# Fitting a minibinder to a Dyadobacter lipocalin

The target, a lipocalin family protein from Dyadobacter, poses a problem of mixed chemistry. Its binding site sets leucine, valine, isoleucine and cysteine side chains among charged groups and exposed backbone. A binder has to cover the greasy parts while replacing the hydrogen bonds that the polar parts would otherwise make with water. All structures and outcomes here are predictions from models, and none has been checked by experiment.

Target: MTKLLFALTIPLFLLACKKDSPKPDPTIQTIVGTWKHTAYEKNVNGVKTWAPIDVEPHYMTFRSDGLIVDSNGLPQCCAPKAYYVNGVLFEVQPKETVPVNDQCGLVDCISCDTWNIEQTENELIVTICQPHNLKSKYIRE

Starting binder: GVEEVFRLLRRLAKKLPEEEREELLKEIDRVEKNYKRAEKEGRIPAERVNPKAMEKMYRENGRETALELVKFALEVLKKYQ

In silico complex, binder last:
């Protein structure tokens, strides 16, 4: 009896295949996924250099529709409505209702209209905005 | 300012059970040191934690929210632009 019940659960697991995500816009196809913050740009006496992260890193996830989400799958606070990927503008327009992230009422955002994202293989260089235009480096998880 | 935020995070962490408290207080210390270093090095975070809003959320939603509030604030404070 127990072996029969176990066999029934196994096929059900296999039938719950991952649903294909909607095909992403070609502009963002290579940035979809989760990225780990690994370095930040600093300015020392007018010279910009990279410094490593020495705390538990934060992560950033791009959905296939371009929405940026946190580790709980909720919209990242202060995320832009549009961003450039390697010089090409992408506007975030999810087709499904976007869940509310109530915790975003806990933050004040520096107003930035768009981000600039430079993507090479497994690296993102993100420029959010001013006043100093310093960059953040992410690697693909 | 941000000093008020870190004082609030420690206050909330101290309300947690001992096994969660110690590890969280260590993380708060690490994040604060990194935040202050980044400020001296010219970084300005794109997101700022609002301590009044955070304290209001805690009061309205009860003591069980302390861990999630501290974790959320630390995620915000770890971001560098």
């Amino acid at each position: 009896m127990t072996k029969l019940l176990f066999a029934l659960t196994i096929p059900l697991f296999l039938l719950a295949c991952k649903k294909d995500s909607p095909k992403p816009d070609p502009t963002i196809q290579t940035i979809v996924g989760t990225w780990k913050h690994t370095a930040y740009e600093k300015n020392v006496n007018g010279v910009k250099t990279w410094a490593p992260i020495d705390v538990e890193p934060h992560y950033m996830t791009f959905r296939s529709d371009g929405l940026i989400v946190d580790s709980n799958g909720l919209p990242q606070c202060c995320a832009p409505k549009a961003y450039y990927v390697n010089g090409v503008l992408f506007e975030v327009q999810p087709k499904e209702t976007v869940p509310v992230n109530d915790q975003c009422g806990l933050v004040d955002c520096i107003s930035c209209d768009t981000w600039n994202i430079e993507q090479t293989e497994n690296e993102l260089i993100v420029t959010i905005c001013q006043p100093h235009n310093l960059k953040s480096k992410y690697i693909r998880e | 300012g941000v000093e008020e935020v870190f004082r609030l995070l420690r206050r909330l962490a101290k309300k947690l059970p001992e096994e969660e408290r110690e590890e969280l207080l260590k993380e708060i210390d690490r994040v604060e040191k990194n935040y202050k270093r980044a400020e001296k090095e010219g970084r300005i975070p794109a997101e700022r934690v609002n301590p009044k809003a955070m304290e209001k959320m805690y009061r309205e939603n009860g003591r069980e929210t302390a861990l999630e509030l501290v974790k959320f604030a630390l995620e915000v404070l770890k971001k560098y632009q």

Each mutant is compared with the template, the best design so far. Mutations are always in the binder, and the target's residues are labelled as such.

## The binder's tail, central loop and helices

The first mutant is R37->Q + M54->L + Q81->D. R37 forms a salt bridge with target D54, M54 grazes target L106, and the terminal Q81 rests on target I128. The modelled interaction gets weaker. Q37 finds no lasting partner, L54 still only grazes, and D81 makes glancing contacts. Losing the salt bridge and the terminal packing may both matter.

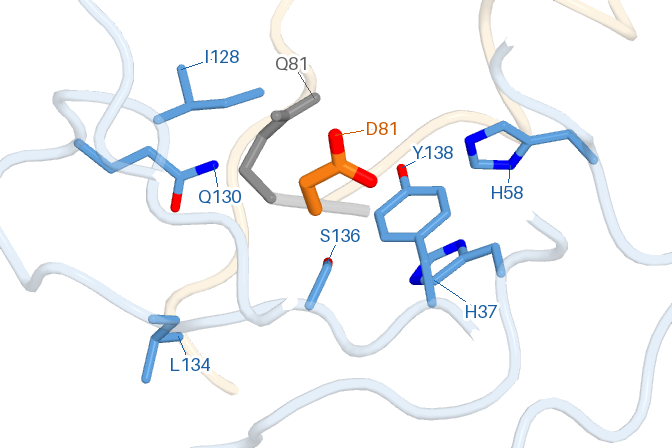
Q81->D near target H37, H58, I128 and S136, with the old side chain gray, the new one orange and the target's residues blue. Throughout, dashed lines are the polar contacts of just the one model drawn; the text goes by what most predictions agree on, which may be fewer bonds.

I44->E puts an acid in the central loop, where isoleucine lies against target H132. The score is essentially unchanged, and the template stays. E44 has no steady contact, which suggests that the packing on histidine is worth little.

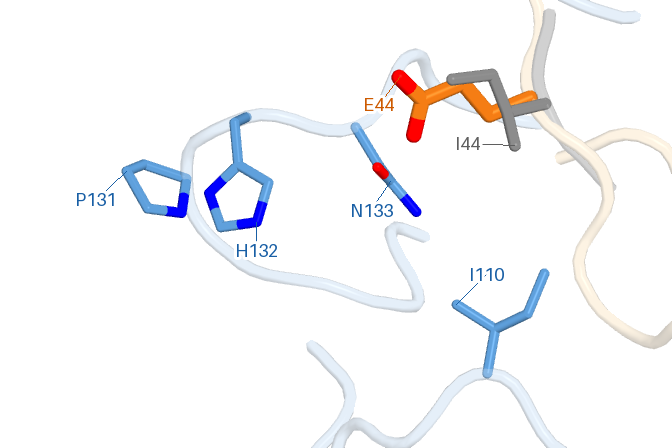
I44->E beside target H132 and N133.

V76->P replaces a helix 4 valine that sits against target V107. This mutant is far inferior by the score. No reliable bound arrangement emerges, so its contacts cannot be read. Proline lacks the amide hydrogen that a helix needs and probably distorts this one.

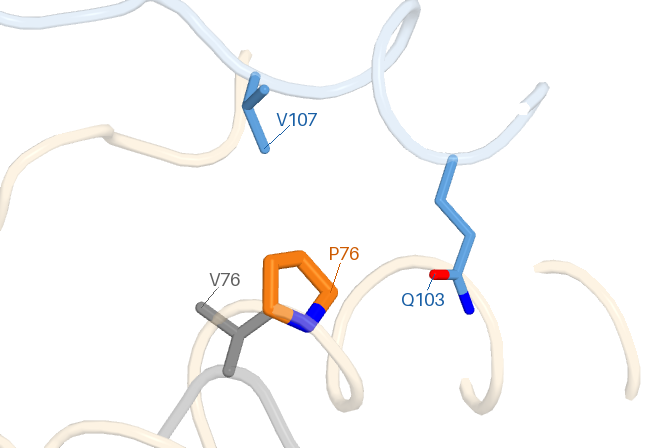
V76->P with target Q103 and V107.

M57->R + K79->Q alters helices 3 and 4, where M57 leans on target L106 and K79 on target H58. The modelled interaction gets stronger, and this becomes the template. R57 still covers target L106 and adds a salt bridge and a backbone hydrogen bond with target D102. Q79 keeps its packing and hydrogen-bonds to target Q76, although binder R37 and E41 lose their salt bridges. Arginine plausibly suits a leucine near an acid, having a greasy stem and a charged tip, but either mutation could be responsible.

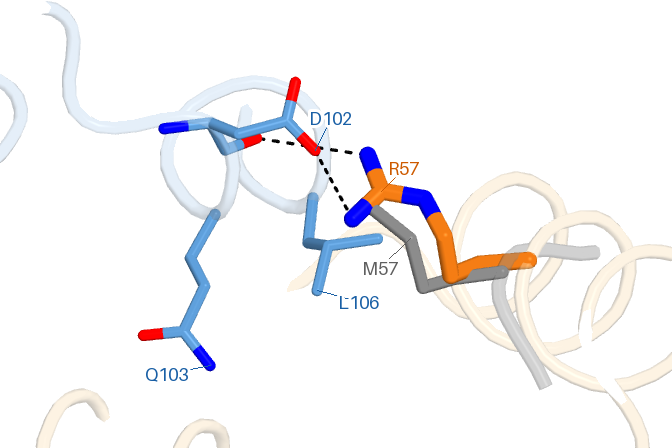
M57->R with target D102, Q103 and L106.

## Position 46 and the ends of the interface

A46->I enlarges a loop residue whose backbone hydrogen-bonds to that of target I110. The result is inferior by the score. I46 keeps the bond and gains packing on target W115 and I128, but binder R43 and I44 lose hydrogen bonds to target L134 and N133. The extra bulk seems to shift the loop.

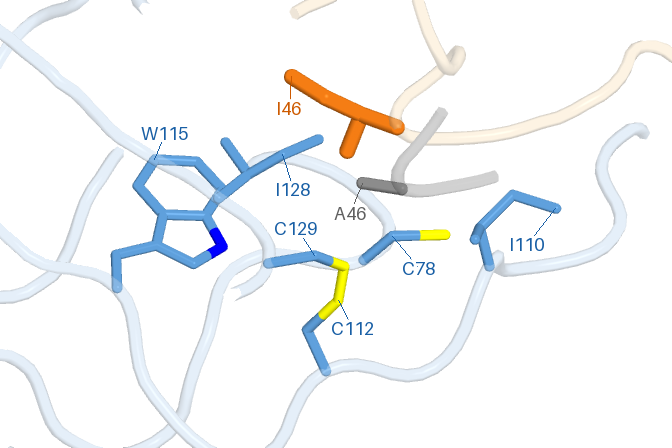
A46->I among target I110, W115 and I128.

A46->E + R57->F changes the same alanine and the arginine paired with target D102. Here the modelled interaction weakens sharply. E46 loses the backbone bond, the loop lets go of target N133, and F57 retains only the packing on target L106. Both mutations remove polar links, and their costs cannot be separated.

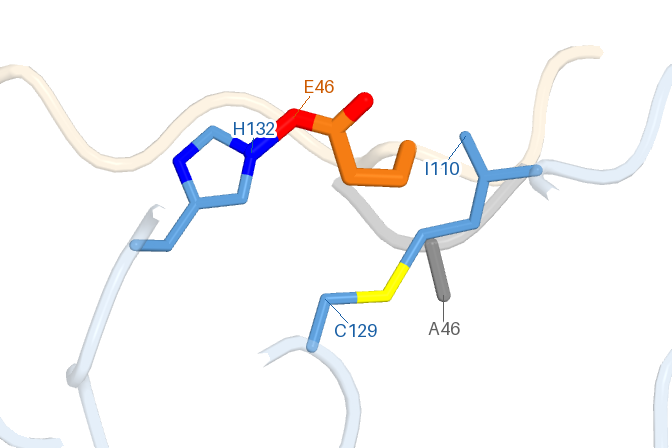
A46->E near target I110, C129 and H132, with the old binder laid onto the new pose.

Q81->D is next tried alone, with Q81 now lying against target I53. The modelled interaction gets weaker. D81 settles on target V55, and binder R37 loses its hold on target Y40. An added negative charge may be unwelcome in a target stretch that includes D54 and E56.

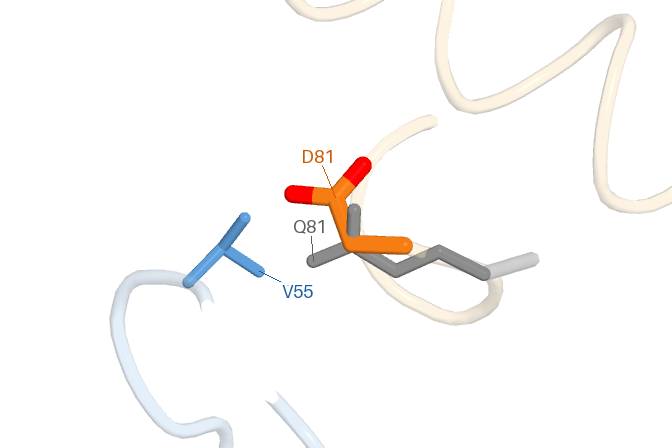
Q81->D beside target V55, with the old binder laid onto the new pose.

R43->K shortens a loop residue that lies on target L134 and hydrogen-bonds to target S136 and the backbone of target L134 and K135. The mutant is superior by the score and becomes the template. K43 keeps the packing and the serine bond, while binder E75 gains a hydrogen bond to target H58. The slimmer side chain may let the binder seat better, though its own contacts do not explain the gain.

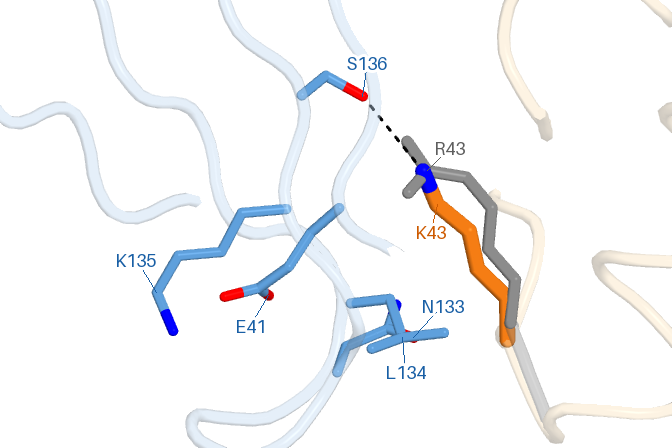
R43->K with target L134, K135 and S136.

T65->A trims a helix 4 residue with no steady target contact. The modelled interaction holds level, so the template is retained. A65 also stays clear of the target, as expected for a position outside the interface.

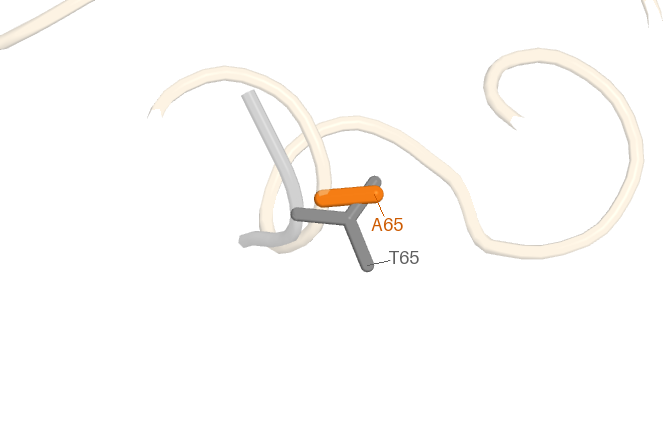
T65->A, with no target residue close enough to be drawn.

R37->A + A46->S removes an arginine that touches and hydrogen-bonds to target Y40, and adds a hydroxyl at the backbone link to target I110. By the score it is a tie, and neither mutation is kept. A37 loses contact, while S46 preserves the link. Serine appears small enough to fit, and new contacts from binder E41 may offset the missing arginine.

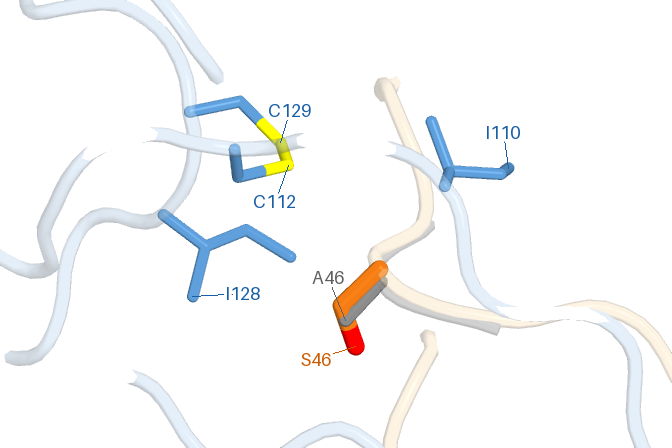
A46->S with target I110, C112, I128 and C129.

## The flanking helices and the short strand

In N34->I + G42->T + K78->N, the original N34 hydrogen-bonds to target D54 and G42 grazes target N133. K78 lies across target V55 and E56, bonding to the latter's backbone. The modelled interaction becomes much weaker. I34 and N78 both rest on target V55 without those hydrogen bonds, and T42 makes little contact. Packing alone may be insufficient on this acidic edge, though losing glycine's flexibility could also hurt.

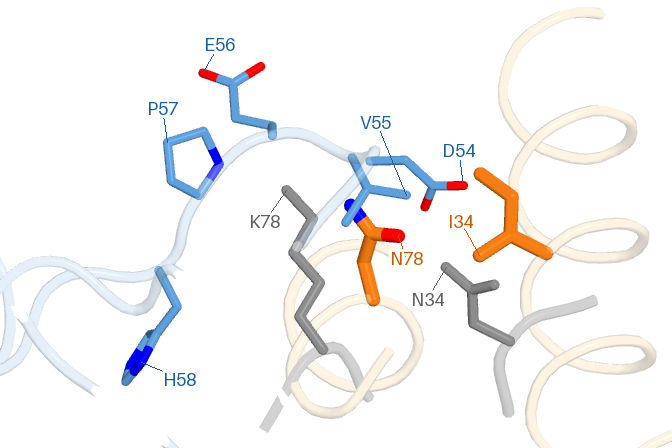
K78->N and N34->I along target D54, V55 and E56.

I44->E + E68->P + K78->R revisits I44, which now contacts target C129, Q130 and N133. E68 hydrogen-bonds to target Q103, and K78 holds target V55 and E56. The mutant proves far inferior by the score. None of the new residues keeps a steady contact. Another proline in helix 4 is a likely culprit, but I44 also has more to lose than before.

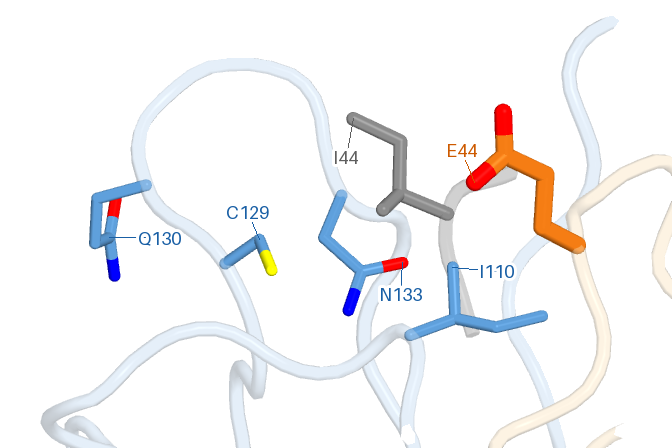
I44->E with target C129, Q130 and N133.

K43->N + E47->M + V49->K spans the loop and strand. K43 engages target L134 and S136, E47 lies over target C77, C78 and V107, and V49 brushes target L106 and V107. A large drop in the modelled interaction follows. N43 loses the serine bond, M47 keeps the same partners, and K49 presses on target V107. Asparagine may be too short, and lysine's charge may sit poorly by that greasy patch.

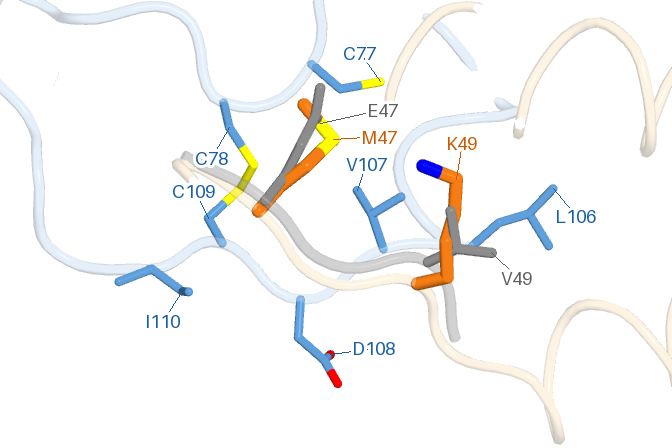
E47->M and V49->K with target C77, C78, L106 and V107.

E41->K + E75->Q removes two acids. E41 touches target K42 and bonds to the backbone of target N43, while E75 hydrogen-bonds to target H58. The modelled interaction gets far weaker. K41 keeps only a backbone link, and Q75 scarcely reaches the histidine. Repulsion from target K42 and the lost histidine bond are both plausible causes.

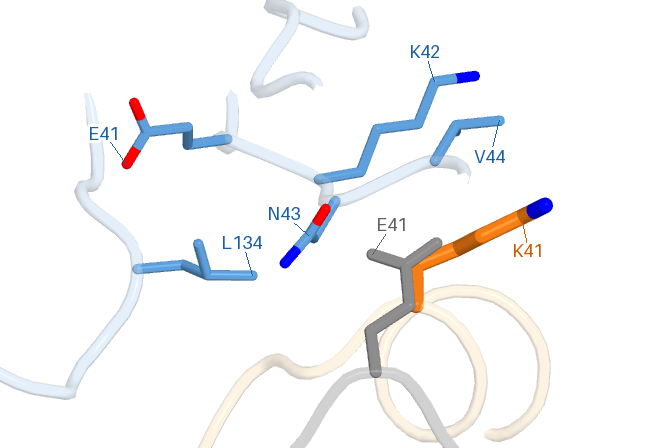
E41->K beside target K42 and N43.

P45->A + A46->G + E47->M rewrites the entry to the strand. P45 rests on target I110, A46 pairs with its backbone, and E47 covers target C77, C78 and V107. The modelled interaction strengthens, making this the template. A45 touches only lightly, while G46 and M47 keep their predecessors' contacts. Binder K43 gains a bond to the backbone of target L134, and binder Y80 meets target I128. A more flexible loop may settle better, and methionine should be easier to bury than glutamate, but no mutation is tested alone.

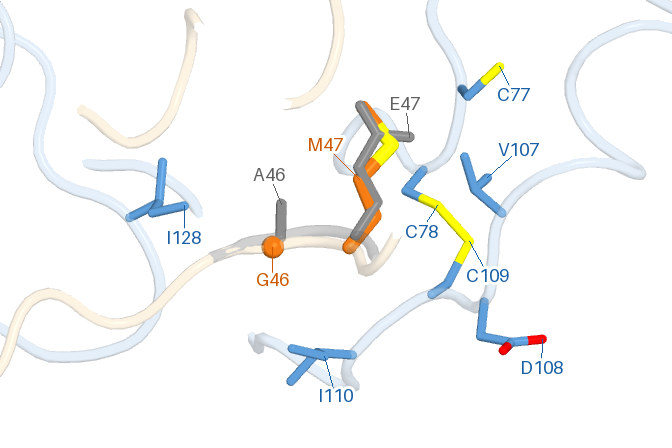
E47->M and A46->G with target C77, C78, V107 and I110.

## Charged positions and the hydrophobic patch

E41->R + K43->E + Q81->E changes the charge at residues touching, respectively, target N43, target L134 and S136, and target I53. By the score, this mutant is greatly inferior. R41 sits near the like charge of target K42, E43 loses the serine bond, and E81 makes only faint contact. Repulsion at position 41 would fit the earlier lysine result, though the blame may be shared.

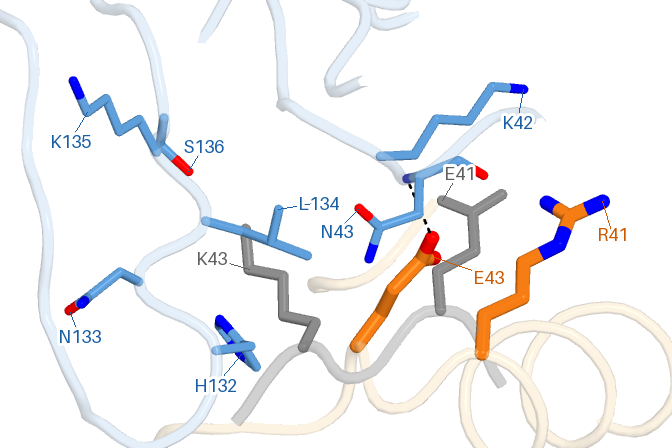
K43->E and E41->R with target K42, N43, L134 and S136.

R48->T + F72->I shrinks two side chains. R48 pairs with the backbone of target D108 and lies on target I110, while F72 spans target C77, Q103, L106 and V107. The modelled interaction gets weaker. T48 keeps only the backbone pairing, and I72 no longer reaches target C77 or V107. Less greasy surface is covered, which probably explains the decline.

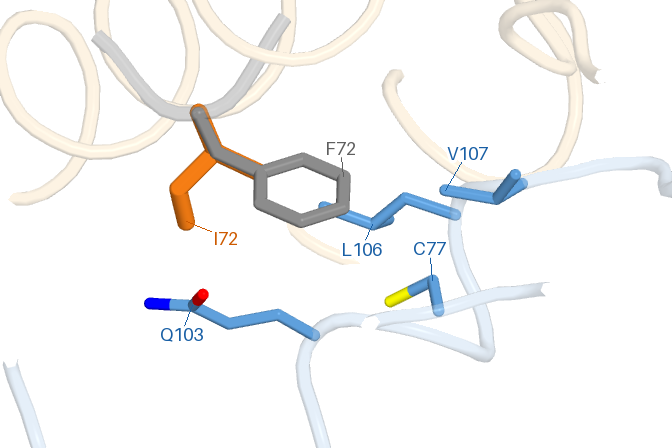
F72->I with target C77, Q103, L106 and V107.

K43->R + M47->E + Q79->K restores starting residues. K43 holds target L134 and S136, M47 covers target C77, C78 and V107, and Q79 touches target H58 and bonds to target Q76. The mutant comes out far inferior by the score. R43 and K79 keep some packing but lack the hydrogen bonds, and E47 touches only target C78. This supports the template's residues as a group.

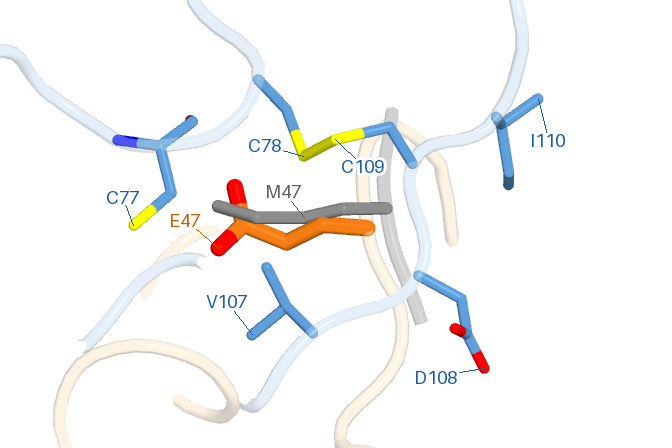
M47->E with target C77, C78 and V107.

## The assembled interface

The best design carries R43->K + P45->A + A46->G + E47->M + M57->R + K79->Q. Its predicted interaction is far stronger than that of the starting binder, and the interface is modelled with confidence.

Final binder: GVEEVFRLLRRLAKKLPEEEREELLKEIDRVEKNYKRAEKEGKIAGMRVNPKAMEKRYRENGRETALELVKFALEVLKQYQ

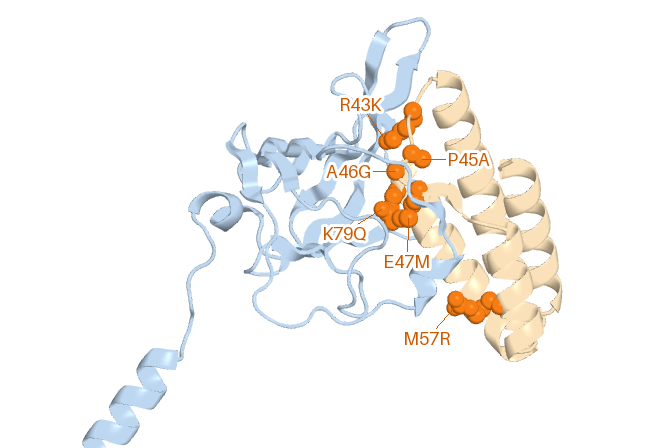
The final complex, with the target pale blue, the binder pale orange and side chains that differ from the start as orange spheres.

The predictions favor covering the target's C77, C78, L106 and V107 with nonpolar side chains, here binder M47, F72 and V76. Alongside them, binder positions 46, 48 and 50 bond to the backbone of target I110, D108 and L106, and position 46 does best when small.

Around this core, the models prefer polar side chains with enough reach. Binder K43 meets target L134 and S136, R57 meets target D102, and Q79 meets target Q76. Binder N34 and K78 hold the target's acidic edge, and E75 bonds to target H58. Of these choices, only lysine at 43 is tested in isolation.

The predictions argue against proline in helix 4, bulk at position 46 and an acid at position 81. Less directly, they also disfavor a positive charge at position 41, next to target K42.